# Designing a minibinder for a 4-oxalocrotonate tautomerase family protein

A site made of strands and helices poses two chemical problems. Backbone groups need hydrogen-bond partners when they leave water, and nonpolar side chains need neighbours that match their shape. Here an 84-residue minibinder faces both on a 4-oxalocrotonate tautomerase family protein from Actinomycetes.

Target sequence: MPFIQVKVIENVFSDDQKQEMIRNLTDAMVGIEGENMRPVTWCVVEEVRSGSWGIAGNPLSTADVKALAAGVSA

Starting binder: GKLIMLPLITVIIDDEDDDVYIRAIFEFYLRVDENGRKYLEAELVIRSSKDGEPKYIRYVARARNYKEALDLIVERIRKRKELV

All structures and binding effects here come from computation rather than experiment. Each variant is compared with the incumbent, the best design so far, and every mutation is in the binder.

## I to F at position 77

Q: What does I to F at position 77, in the binder's helix, do?

A: Predicted binding is essentially unchanged, so I77 stays. Isoleucine contacts target I32, and phenylalanine also reaches target M29. Binder I13 loses M29, however, so the ring may simply trade one contact for another.

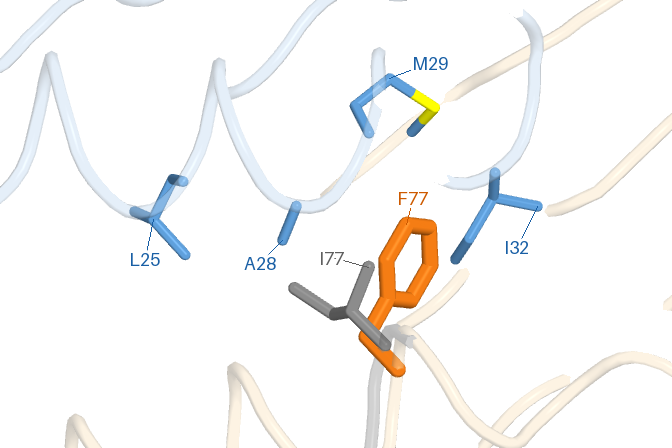
I to F at position 77, with the old side chain gray, the new one orange, and target L25, A28, M29 and I32 blue. Each close-up shows one of several predicted models, with close polar atoms joined by dashes; some don't hold up in repeat predictions, and the text doesn't count them.

## K to R at position 38

Q: How does K to R at position 38, in the fourth strand, fare?

A: There is no clear predicted change, and K38 remains. Lysine lies against target G71, whereas arginine keeps the positive charge and only grazes target L68.

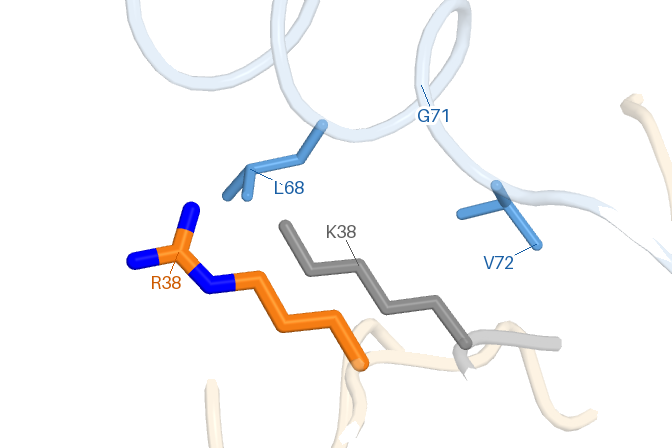
K to R at position 38, with target L68, G71 and V72.

## V to M at position 11, L to W at position 30, R to F at position 64

Q: What follows from combining V to M at position 11, L to W at position 30 and R to F at position 64?

A: Predicted binding is weaker, and the incumbent stands. Binder strand residues V11 and L30 originally contact target V6 and L68 respectively, while loop residue R64 has no steady partner. The variant cannot be placed reliably. Crowding is plausible, but no single mutation can be blamed.

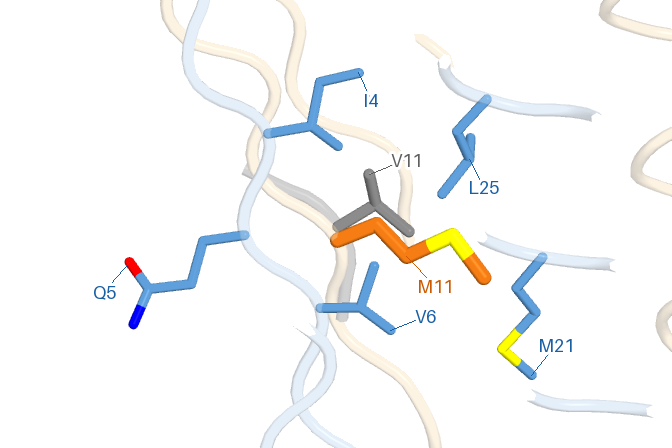
V to M at position 11, with target I4, Q5, V6, M21 and L25.

## L to R at position 8

Q: What happens with L to R at position 8, in the loop before the second strand?

A: The result is a predicted loss, so L8 stays. Leucine brushes a mostly nonpolar patch including target I9, F13 and V65. With arginine the binding geometry is uncertain; bringing a charge into these surroundings may be costly.

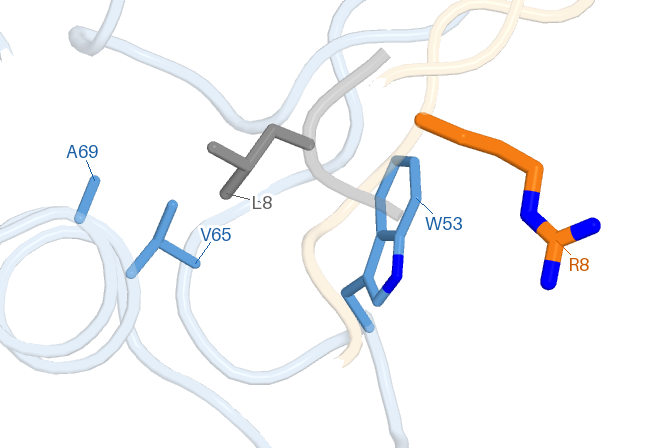
L to R at position 8, with target W53, V65 and A69.

## I to V at position 9, L to G at position 30, K to M at position 38

Q: How do I to V at position 9, L to G at position 30 and K to M at position 38, all in strands, act together?

A: Predicted binding is reduced, and none is kept. In the incumbent, I9 meets target V6, V8 and M21, L30 meets target L68, and K38 meets target G71. The variant has no dependable modelled arrangement. Lost nonpolar surface or glycine's flexibility could contribute, but the effects are not separated.

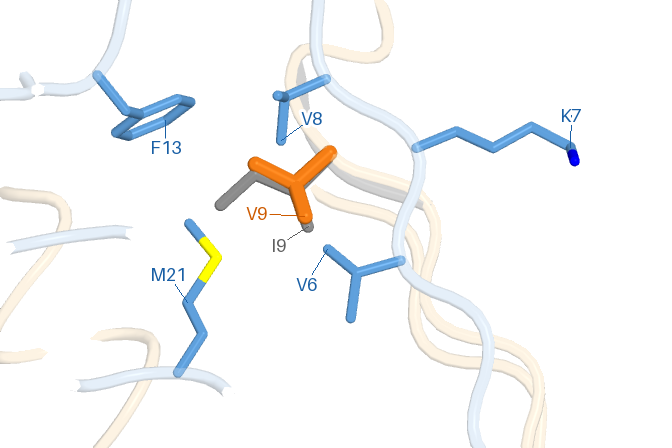
I to V at position 9, with target V6, V8, F13 and M21.

## L to F at position 6

Q: Does L to F at position 6, in the first strand, make a difference?

A: Predicted binding holds about level, leaving L6 in place. Phenylalanine retains leucine's contact with target L60 and adds target L68. Binder K38 shifts from target G71 to V72 and hydrogen-bonds to the target's L68 backbone. These additions bring no evident advantage.

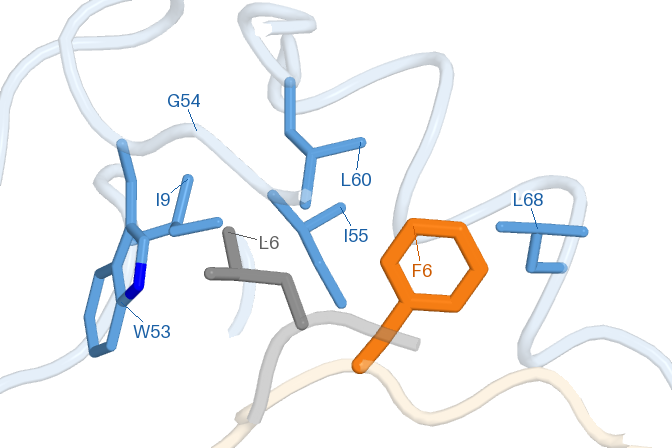
L to F at position 6, with target W53, I55, L60 and L68.

## P to L at position 7, T to V at position 10, E to Y at position 27

Q: What comes of P to L at position 7, T to V at position 10 and E to Y at position 27?

A: Predicted binding is much stronger, and this variant becomes the incumbent. In the loop, leucine keeps proline's contact with target W53 and adds a hydrogen bond to it through the backbone, plausibly because leucine has the amide hydrogen that proline lacks. Valine, which generally suits strands, preserves threonine's backbone bond from the second strand to target K7. Position 27, in the third strand, has no steady target contact before or after.

Elsewhere, binder K38 gains a hydrogen bond to the target's L68 backbone, while binder L6 and K81 lose their packing against target L60 and I32 respectively. No mutation can be credited alone.

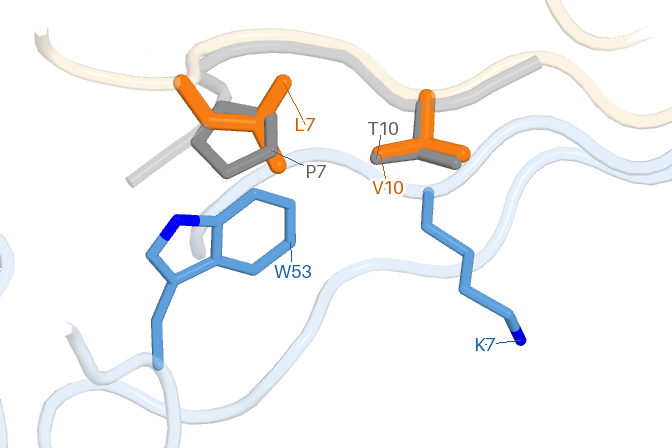
T to V at position 10 and P to L at position 7, with target K7 and W53.

## I to T at position 12

Q: What is the effect of I to T at position 12, in the second strand?

A: It brings a predicted loss, and I12 is retained. Both residues form a backbone hydrogen bond with target Q5, so the contacts do not explain the difference.

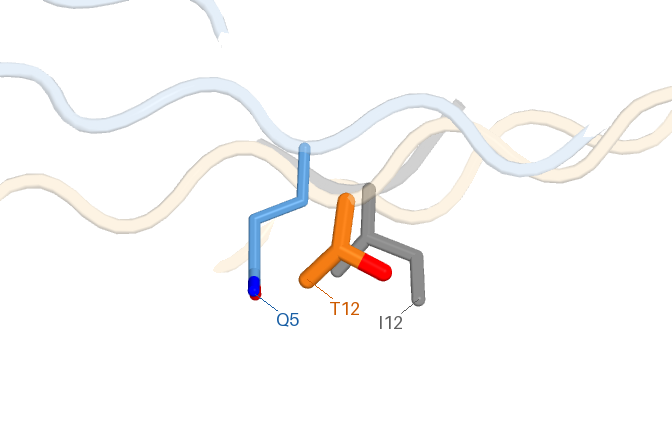
I to T at position 12, with target Q5.

## L to Y at position 6

Q: How does the design respond to L to Y at position 6?

A: Predicted binding weakens, so the mutation is dropped. In this incumbent, leucine contacts target V65 and L68. Tyrosine contacts target I55 and L68, and binder L30 loses target A69. Since phenylalanine is tolerated in the starting design, the hydroxyl may suit this nonpolar patch poorly, although the two backgrounds differ.

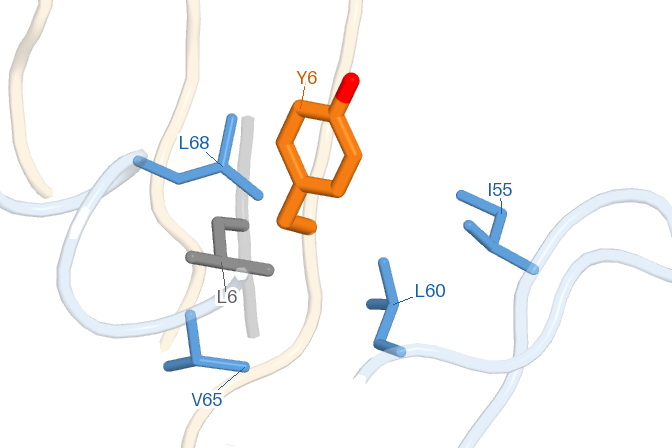
L to Y at position 6, with target I55, L60, V65 and L68.

## K to T at position 67

Q: What does K to T at position 67, in the helix, change?

A: Predicted binding is much the same, and K67 stays. Lysine forms a salt bridge with target E20 in the starting design but only skims target E20 and N24 in the incumbent, so there may be little to lose. Threonine has no steady partner, while binder L30 picks up target V72.

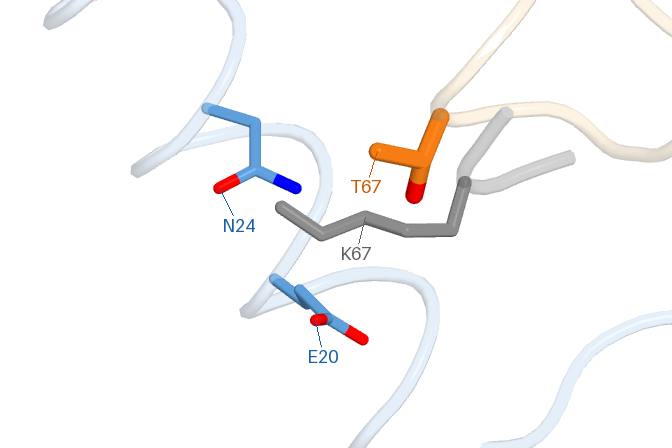
K to T at position 67, with target E20 and N24.

## L to P at position 8

Q: What happens with L to P at position 8, in the loop?

A: Predicted binding is improved, and P8 joins the incumbent. Leucine's glancing contacts give way to packing against target I9, W53, L60 and V65, plus a backbone hydrogen bond with target I9, in which proline must be the acceptor. Binder V10 gains packing with target K7, and binder L70 replaces Y66 against target M21. The rigid ring may hold the loop in a suitable shape while staying nonpolar, unlike arginine.

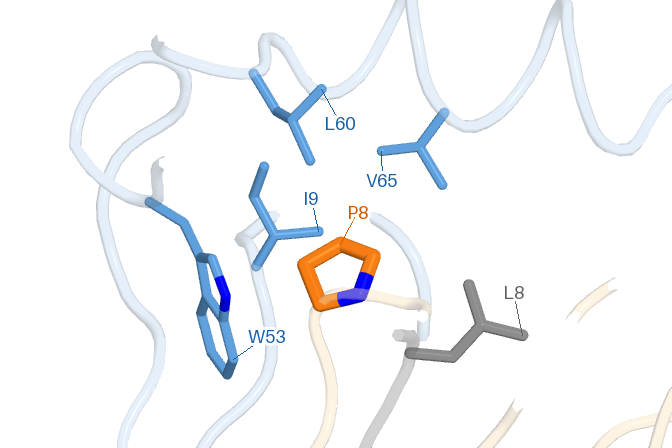
L to P at position 8, with target I9, W53, L60 and V65.

## V to W at position 10

Q: How does V to W at position 10, in the second strand, fare?

A: The predicted loss is large, and V10 remains. Tryptophan keeps the backbone bond to target K7 and the contact with target W53, but loses valine's packing against K7. Binder L70 gains target L25. The bulky ring may fit poorly here, though these modest contact changes hardly account for so large a loss.

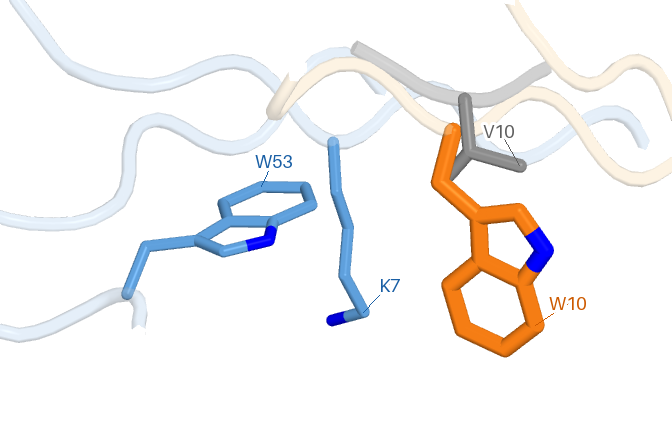
V to W at position 10, with target K7 and W53.

## K to R at position 81

Q: Does K to R at position 81, in the loop after the helix, matter?

A: Predicted binding is effectively unchanged, and the incumbent stands. Lysine only brushes target G31 and I32, and arginine makes no lasting contact, suggesting a peripheral position.

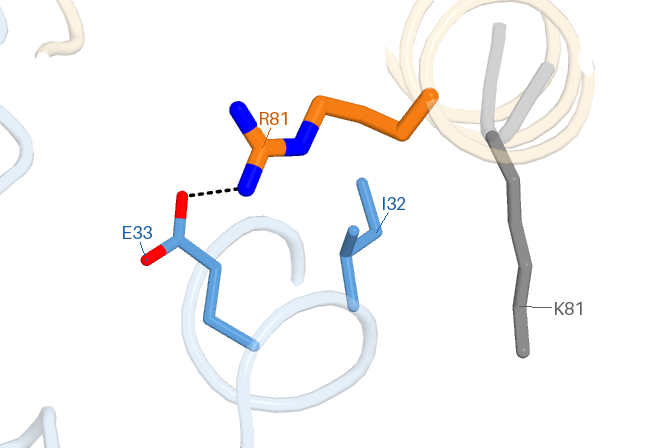
K to R at position 81, with the old binder laid onto the new pose beside target I32 and E33.

## V to F at position 74

Q: What results from V to F at position 74, in the helix?

A: There is a predicted gain, and F74 is carried forward. Valine contacts the polar target residue N24, whereas phenylalanine reaches target L25, A28 and I32. Its ring probably covers this nonpolar helical face more fully. Nearby, binder Y66 takes target M21 back from binder L70, and binder I77 loses target A28.

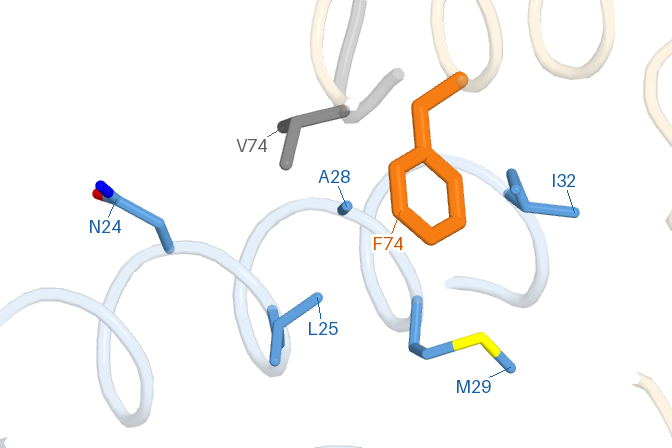
V to F at position 74, with target N24, L25, A28, M29 and I32.

## L to F at position 70

Q: What does L to F at position 70, one helical turn earlier, do?

A: Predicted binding shows no clear change, so L70 stays. A light touch on target L25 becomes fuller packing. Meanwhile binder V10 gains target W53 and binder L6 loses target I55, so the changes may offset one another.

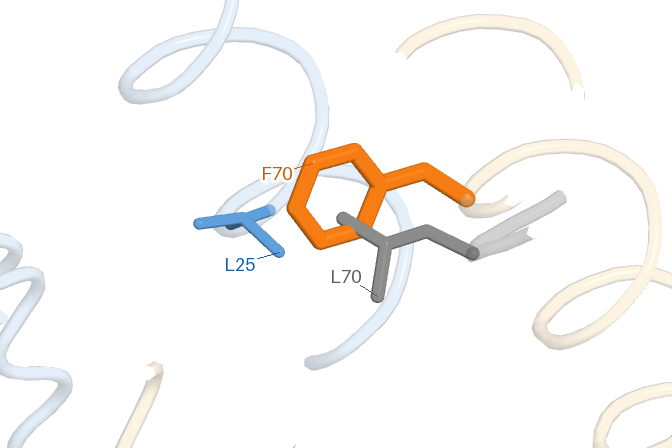
L to F at position 70, with target L25.

## V to P at position 10

Q: What is the effect of V to P at position 10, in the second strand?

A: Predicted binding is far weaker, and V10 is kept. Valine rests against target K7 and pairs with its backbone, while the proline variant cannot be positioned with confidence. Proline lacks an amide hydrogen and restricts backbone shape, so it probably disrupts the pairing.

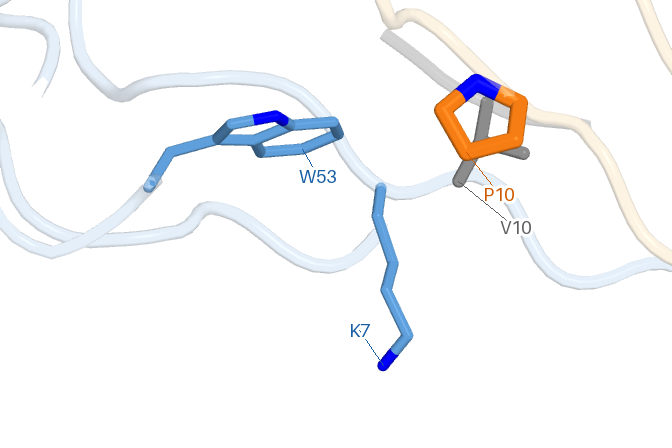
V to P at position 10, with target K7 and W53.

## The final design and what this target wants

The best design overall is: GKLIMLLPIVVIIDDEDDDVYIRAIFYFYLRVDENGRKYLEAELVIRSSKDGEPKYIRYVARARNYKEALDLIFERIRKRKELV

It carries P to L at position 7, L to P at position 8, T to V at position 10, E to Y at position 27 and V to F at position 74. Its predicted binding is far stronger than the starting design's, and its interface is modelled with confidence.

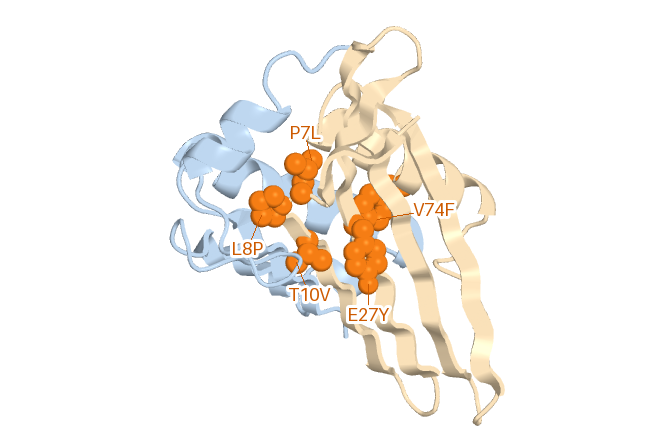
The final complex, with the target pale blue, the binder pale orange and side chains that differ from the start as orange spheres.

The predictions favor a binder that pairs with the target's first strand. Binder positions 8, 10, 12, 14 and 16 form backbone hydrogen bonds with target I9, K7, Q5, F3 and M1 respectively. Between them, binder I9, V11 and I13 supply nonpolar packing. The favored residues are proline at loop position 8, a compact valine at 10 and isoleucine at 12. Leucine at 7 and tyrosine at 27 are supported only as part of a combination.

Around this strand, the models favor nonpolar cover for the target's helices. An aromatic ring at binder position 74 spans target L25, A28 and I32, flanked by binder Y66 and I77. Binder L30 covers target L68 and A69, while binder K38 hydrogen-bonds to the nearby target backbone.

The predictions argue against arginine at binder position 8, tyrosine at 6, threonine at 12 and especially tryptophan or proline at 10. Phenylalanine at 6, 70 or 77 brings no clear predicted gain, so extra bulk appears useful only where it matches the target's surface.